Student: The target is a DUF6922 domain-containing protein from the Parcubacteria group: MKRLPEIFRSILWSYDFEKCDPKTMKNTIITNTIAYGDLDHWRWIKSFYGVSEVQKTLNNISVSAIRPSAIKLANIMFKS

The starting binder is a nanobody, numbered sequentially along its chain: EVQLQASGGGLVQPGGSLRLSCAASGITVNTYFMSWYRQAPGKQREVVATITPDGVTIYQDSVEGRFTISRDMAKNTVYLQMNSLKPEDTAVYFCNAWDPDDPEDDYWGQGTQVTVSS

Folding the sequences together gives this model.
């Protein structure tokens, strides 16, 4: 089973990182990446989950809750 | 063959400035996400600044307002202007080219050392 890269430890600070499973925690990992992540987190979620799954989670997040830099990056990386 | 040649590092006092250059061959710098990363001893590599094909720039919070990423299409080169340097900016800096639509297009240059010390 593929483990989350170590870079995710800092944005999943409220979780026991050794028990985080990218398959069962998809929405949490995507949400925290959008909220707190840098380009490397975003690159990873795009590669692992794909554009469609990331877009689904993005549609459930209020635009006012998203940092302006995250909006720019989401428009570039996850819009067709 | 893709090559990214990073240069411009050095030793500078706090408050000083340096300009890093990343000369590219084998790709054109306006078709990739061009990024500067840095890695301090014992720390994970972190992205510092990115310029997208459309020219949108994105910065790590700790460097925003102090660092500027830019590119020169005629020279096929990406720059990082680093002003108001602090000791915590000390790291090896790496140039990266990445295509989000083709994840295997992920190219790295050799690092250039930046040291900020009195």
């Amino acid at each position: 089973m593929k483990r989350l890269p170590e870079i995710f430890r800092s944005i999943l600070w409220s979780y026991d990182f050794e028990k985080c499973d990218p398959k069962t925690m998809k929405n949490t990992i995507i949400t925290n990446t959008i909220a707190y992540g840098d380009l490397d987190h975003w690159r990873w979620i795009k590669s692992f989950y794909g554009v469609s799954e990331v877009q689904k989670t993005l549609n459930n997040i209020s635009v006012s809750a998203i940092r302006p830099s995250a909006i720019k990056l989401a428009n570039i990386m996850f819009k067709s | 063959e893709v090559q990214l040649q990073a240069s411009g590092g050095g030793l500078v006092q706090p408050g000083g400035s340096l300009r890093l250059s990343c000369a590219a061959s084998g790709i054109t710098v306006n078709t990739y996400f061009m990024s500067w990363y840095r890695q301090a001893p014992g720390k994970q590599r972190e992205v510092v600044a990115t310029i997208t094909p459309d020219g949108v720039t994105i910065y790590q919070d700790s460097v925003e307002g102090r660092f500027t990423i830019s590119r020169d299409m005629a020279k096929n080169t990406v720059y990082l202007q680093m002003n108001s340097l602090k000791p915590e900016d000390t790291a090896v800096y790496f140039c990266n080219a990445w295509d989000p639509d083709d994840p295997e297009d992920d190219y790295w240059g050799q690092g250039t050392q930046v040291t900020v010390s009195s």

Where do they meet?

Tutor: On a mostly helical surface, where the target's Leu39, Leu73, Ile76 and Met77 form a hydrophobic patch beside the charged Asp40, Arg43 and Lys46. All structures and outcomes here are computed, so real binding may differ. Each design is compared with the best so far, called the reference.

Student: The binder's Phe33, in CDR1, rests on the target's Leu39, Ile76 and Met77, and its Asp101, in CDR3, forms a salt bridge with Lys46. Does F33Y with D101N bind tighter or looser?

Tutor: Far looser, by prediction, with no reliable binding position. A hydroxyl may suit the hydrophobic patch poorly, but a charge is removed too, so neither mutation can be blamed alone.

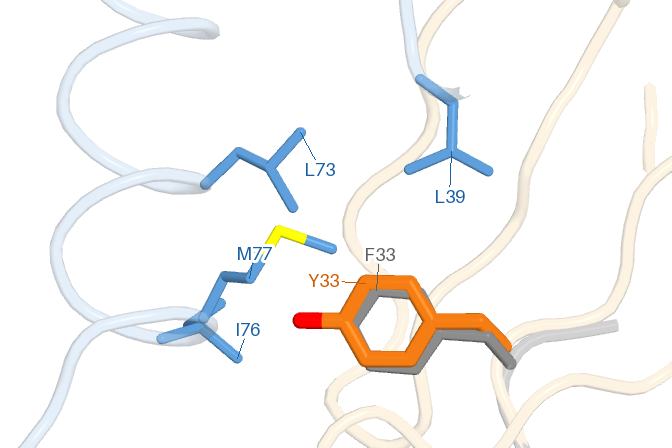
F33Y beside the target's Leu39, Leu73, Ile76 and Met77, with the old side chain gray, the new one orange and target residues blue. Here and below, any dashes link polar atoms that lie close in one sampled model; the discussion ignores those that don't recur across predictions.

Student: Pro100 in the binder's CDR3 hydrogen-bonds to Lys46 through its backbone. Would P100N compromise the hold?

Tutor: Unlikely; the predicted hold tightens, and this becomes the reference. Asn100 keeps that bond, adds another to Lys46 and touches Met77. These gains apparently outweigh the loss of Asp101's salt bridge.

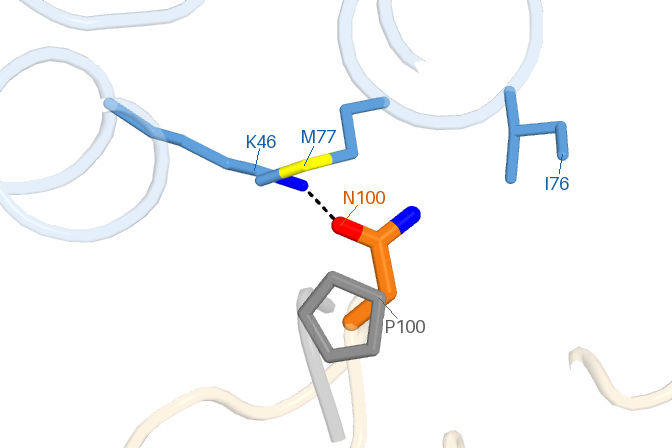
P100N with the target's Lys46, Ile76 and Met77.

Student: The binder's Trp98, also in CDR3, lies against Arg43 and Met77. How would W98Y change engagement?

Tutor: It weakens predicted engagement. Tyrosine touches both residues, and Asn100 even gains a hydrogen bond to Met77's backbone. The contacts don't explain the loss, though tryptophan's broader ring may cover this surface better.

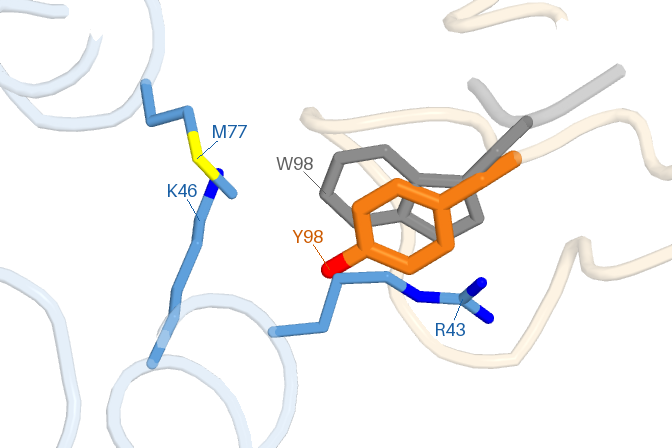
W98Y with the target's Arg43, Lys46 and Met77.

Student: Ser35 in the binder's CDR1 only grazes Leu39. Is S35L tighter or looser?

Tutor: Neither; predicted affinity about matches the reference, which stays. Leucine settles against Leu39, the binder's Tyr37 and Asn96 gain hydrogen bonds to Arg43, and its Val47 meets Asp40. Extra contacts need not bring a benefit.

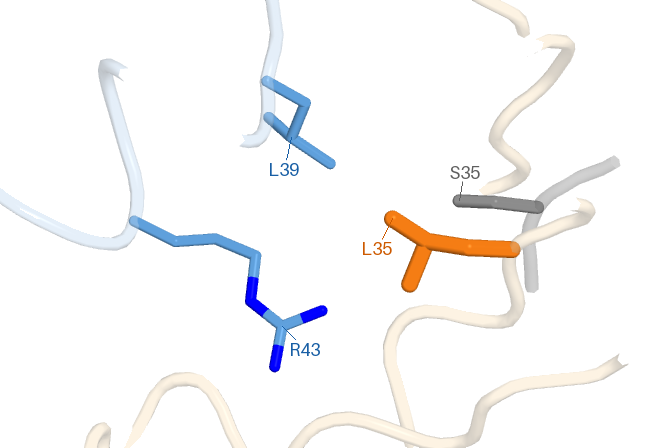
S35L with the target's Leu39 and Arg43.

Student: The binder's Thr57, in CDR2, has no lasting target contact, while Trp98 leans on Arg43 and Met77. Would T57S with W98I compromise the hold?

Tutor: Yes, the predicted hold is far weaker, and no dependable pose emerges. Losing the large ring is the likelier cause, though the mutations aren't separated.

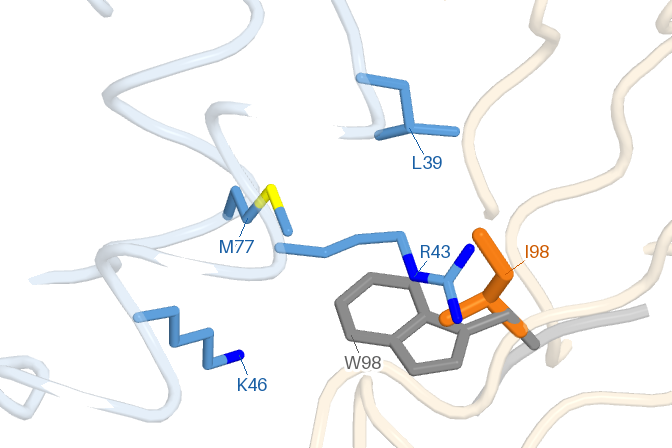
W98I with the target's Leu39, Arg43, Lys46 and Met77.

Student: Asn96 in the binder's CDR3 just brushes Arg43. What does N96I do to engagement?

Tutor: It sharply weakens modelled engagement, leaving the pose uncertain. So faint a contact hardly explains that. Perhaps a branched, nonpolar side chain disturbs the loop's base or sits badly near the arginine.

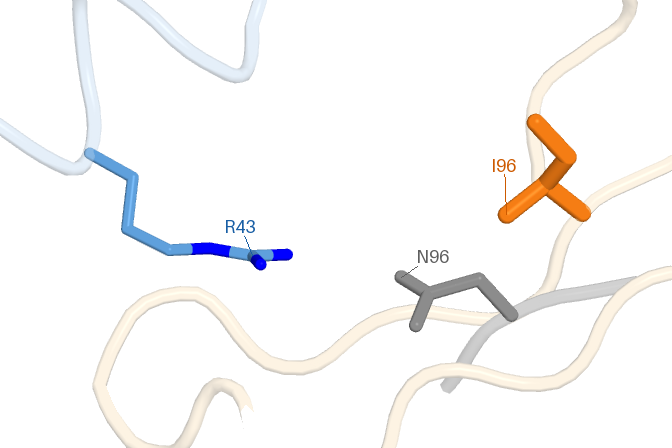
N96I with the target's Arg43.

Student: The binder's Asp106, in CDR3, makes a salt bridge with Arg43. Tighter or looser with D106I?

Tutor: Looser, in the prediction. Isoleucine still touches Arg43, and Trp98 gains contact with Leu39, but nonpolar packing seems a poor substitute for paired charges.

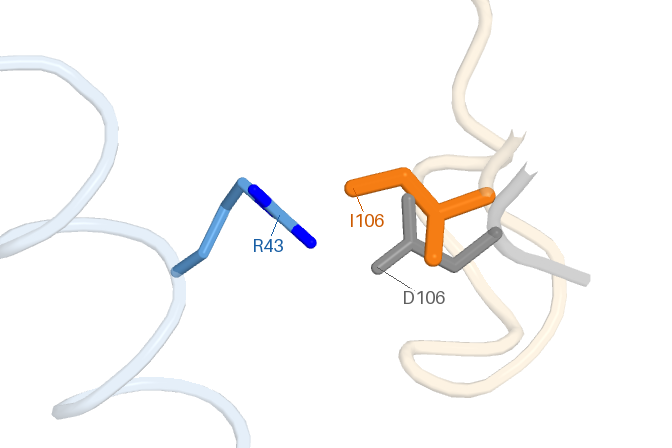
D106I with the target's Arg43.

Student: In the binder's CDR2, Thr50 now only skims Leu39, and Asp54 has no stable contact. Would T50S with D54Q compromise the hold?

Tutor: Unlikely; the predicted hold is far tighter, and both mutations join the reference. Ser50 still skims Leu39, while Gln54 reaches Ile76. A longer, neutral side chain may suit the hydrophobic patch's edge, but the credit belongs to the pair.

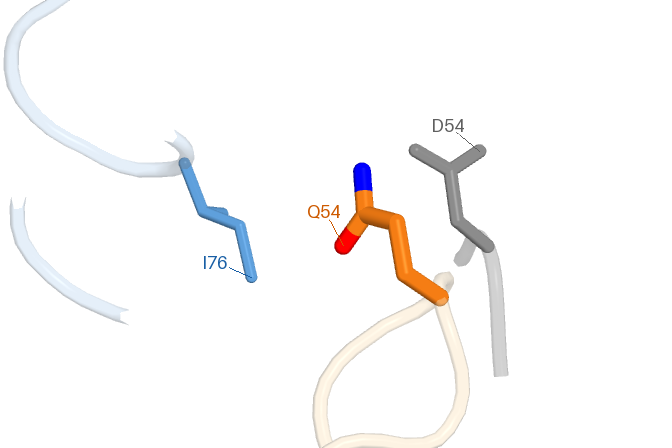
D54Q with the target's Ile76.

Student: Returning to the binder's Asp106 and its bridge to Arg43, how would D106N change engagement?

Tutor: Engagement is expected to weaken. Asparagine hydrogen-bonds to Arg43, as now does Tyr37, but the salt bridge is gone. With the shape nearly unchanged, the missing charge is the probable cause.

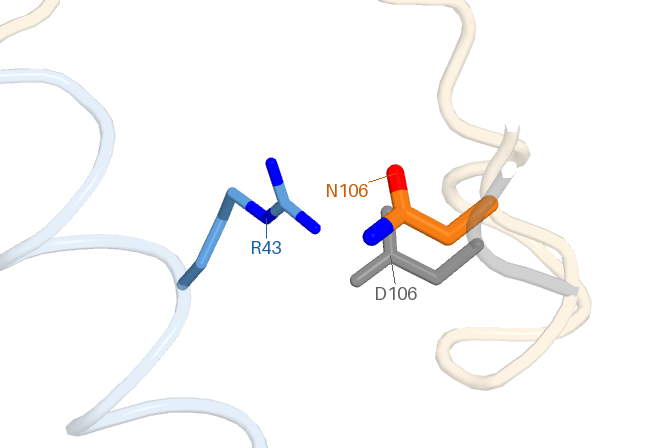
D106N with the target's Arg43.

Student: The binder's Phe33 now touches Leu39, Leu73, Ile76 and Met77. Is F33S tighter or looser?

Tutor: It is predicted to be far looser, with no convincing placement on the target. A small, polar serine presumably cannot fill the space between those hydrophobic side chains.

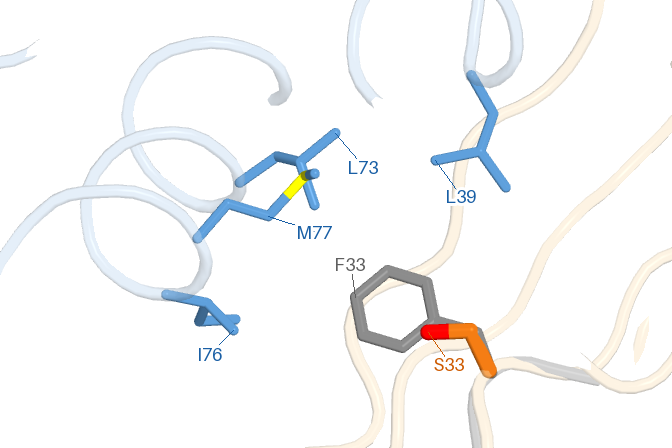
F33S with the target's Leu39, Leu73, Ile76 and Met77.

Student: Ile58 in the binder's CDR2 sits against Leu73. Would I58R compromise the hold?

Tutor: Unlikely; the computed hold tightens, making this the reference. Arginine keeps the Leu73 contact and also lies against the target's Ser69, hydrogen-bonding to it. Its long stem probably preserves the packing while its tip reaches a polar partner.

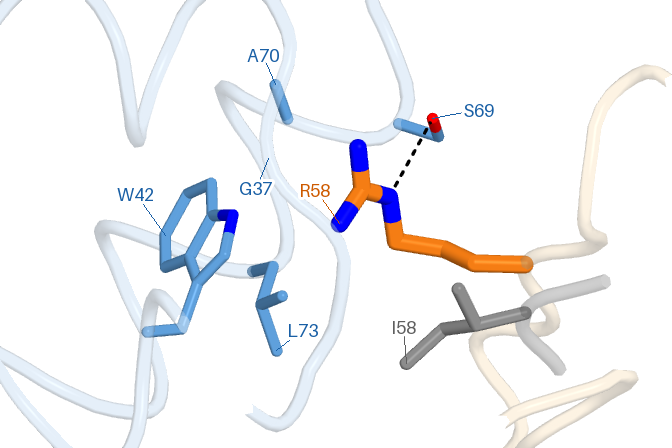
I58R with the target's Gly37, Trp42, Ser69, Ala70 and Leu73.

Student: The binder's Phe33 covers the hydrophobic patch, and Trp98 meets Arg43 and Met77. How would F33M with W98E change engagement?

Tutor: Predicted engagement falls steeply, and the binder has no trustworthy pose. Both aromatic rings go at once, so either loss, or both, could be responsible.

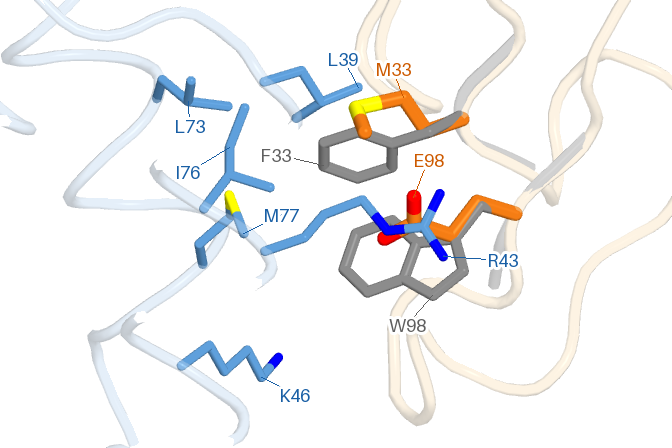
F33M and W98E overlaid on the reference's pose, with the target's Leu39, Arg43, Lys46, Leu73, Ile76 and Met77.

Student: In the reference, the binder's Asn100 hydrogen-bonds to Lys46 and Ile76's backbone, and touches Met77. Is N100V tighter or looser?

Tutor: Much looser, by prediction. Valine merely rests on Lys46, with the hydrogen bonds and Met77 contact gone. This spot appears to need a side chain that can donate and accept hydrogen bonds.

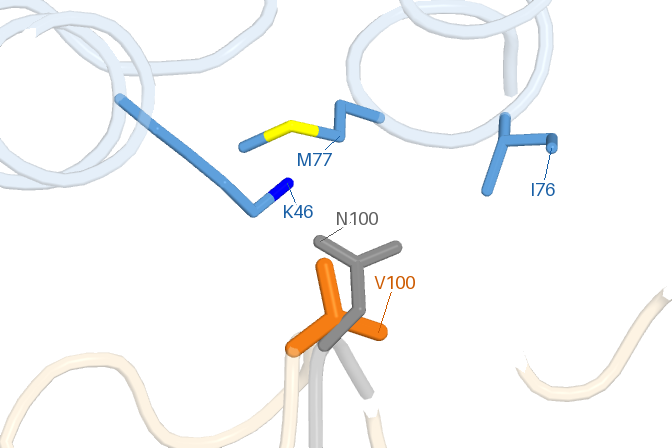
N100V with the target's Lys46, Ile76 and Met77.

Student: The binder's Arg58 bonds to Ser69 and lies along Leu73. Would R58Y compromise the hold?

Tutor: Yes, the modelled hold suffers badly. Tyrosine keeps Leu73 but loses Ser69. Its rigid ring may be unable to place a polar group where flexible arginine does.

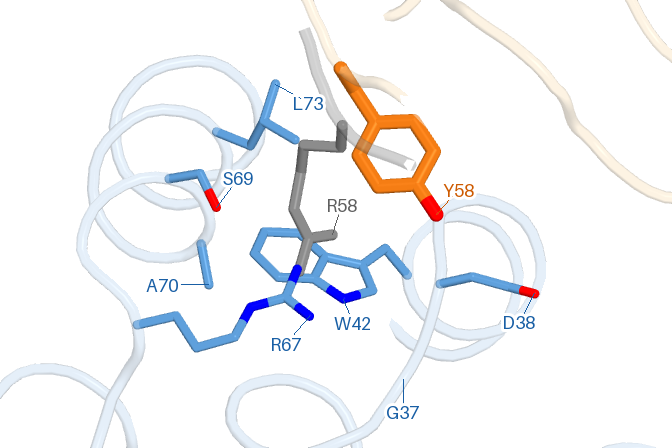
R58Y with nearby target residues, including Trp42, Arg67, Ser69 and Leu73.

Student: With the binder's Arg58 on Ser69 and Leu73, and Asp106 paired with Arg43, how would R58I with D106G change engagement?

Tutor: It greatly weakens predicted engagement. Ile58 touches only Leu73, Gly106 makes no lasting contact, and Asn100 leaves Met77. Tyr37 gains a bond to Arg43 and Val47 meets Asp40, apparently without compensating. Both mutations plausibly contribute, since each removes a polar link.

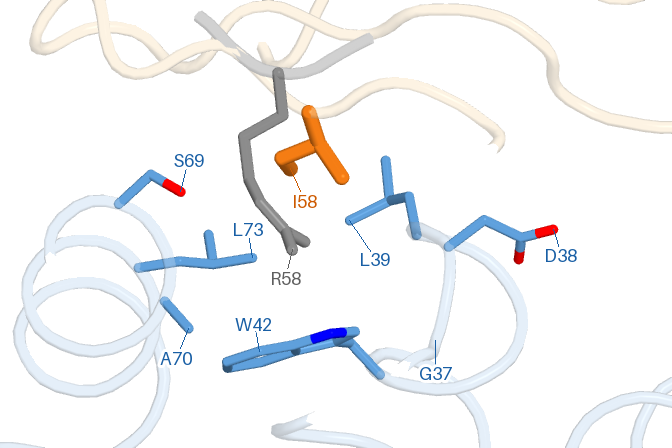
R58I with nearby target residues, including Leu39, Trp42, Ser69 and Leu73.

Student: Again the binder's Asp106 starts out bridged to Arg43. Is D106E tighter or looser?

Tutor: Neither; computed affinity is about the same, and the reference stays. Glutamate keeps the salt bridge, suggesting that charge matters more here than exact length.

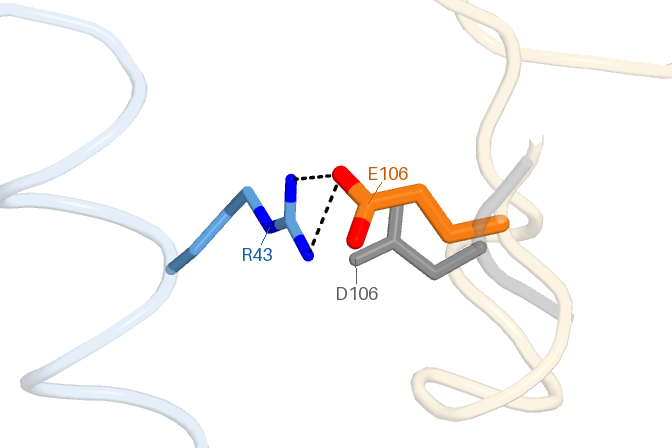
D106E with the target's Arg43.

Student: And the binder's Trp98, against Arg43 and Met77: would W98D compromise the hold?

Tutor: Yes, severely in the prediction, which offers no credible pose. An acid might seem a natural partner for Arg43, but aspartate probably lacks the broad surface needed to cover both it and Met77.

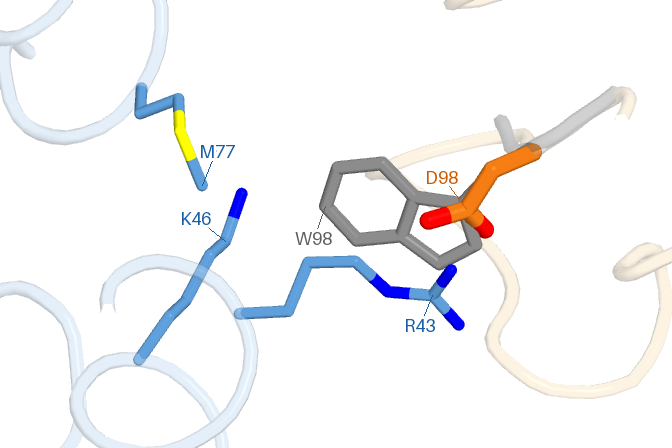
W98D overlaid on the reference's pose, with the target's Arg43, Lys46 and Met77.

Student: Which design comes out best?

Tutor: The one carrying P100N, T50S, D54Q and I58R. It has a confidently modelled interface and is predicted to bind far better than the start.

Its sequence is: EVQLQASGGGLVQPGGSLRLSCAASGITVNTYFMSWYRQAPGKQREVVASITPQGVTRYQDSVEGRFTISRDMAKNTVYLQMNSLKPEDTAVYFCNAWDNDDPEDDYWGQGTQVTVSS

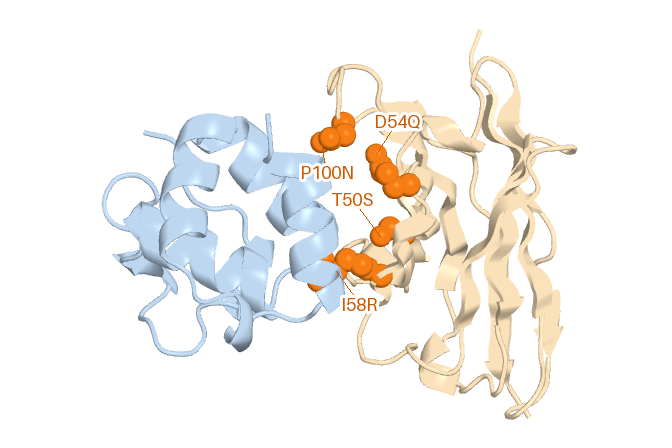
The final complex, with the target pale blue, the binder pale orange and side chains that differ from the start as orange spheres.

Student: So what does this target want from a binder?

Tutor: The predictions favor large aromatics at the center: the binder's Phe33 on the target's Leu39, Leu73, Ile76 and Met77, and Trp98 across Arg43 and Met77. Around them, they favor Asn100 hydrogen-bonding to Lys46 and Ile76's backbone, Arg58 reaching past Leu73 to Ser69, and either acid at 106 facing Arg43. Ser50 and Gln54 are favored as a pair.

Other binder contacts complete the modelled interface, though none is tested by mutation: Thr52 and Val56 on Ile76, and the framework's Tyr37 bonding to Asp40, Val47 against Asp38 and Leu39, and Asp61 bridging to Arg67.

The predictions argue against shrinking the rings at 33 or 98, neutralizing 106, or placing isoleucine at 96, valine at 100 or tyrosine at 58. They favor covering the hydrophobic patch while giving the polar groups at its rim matching partners.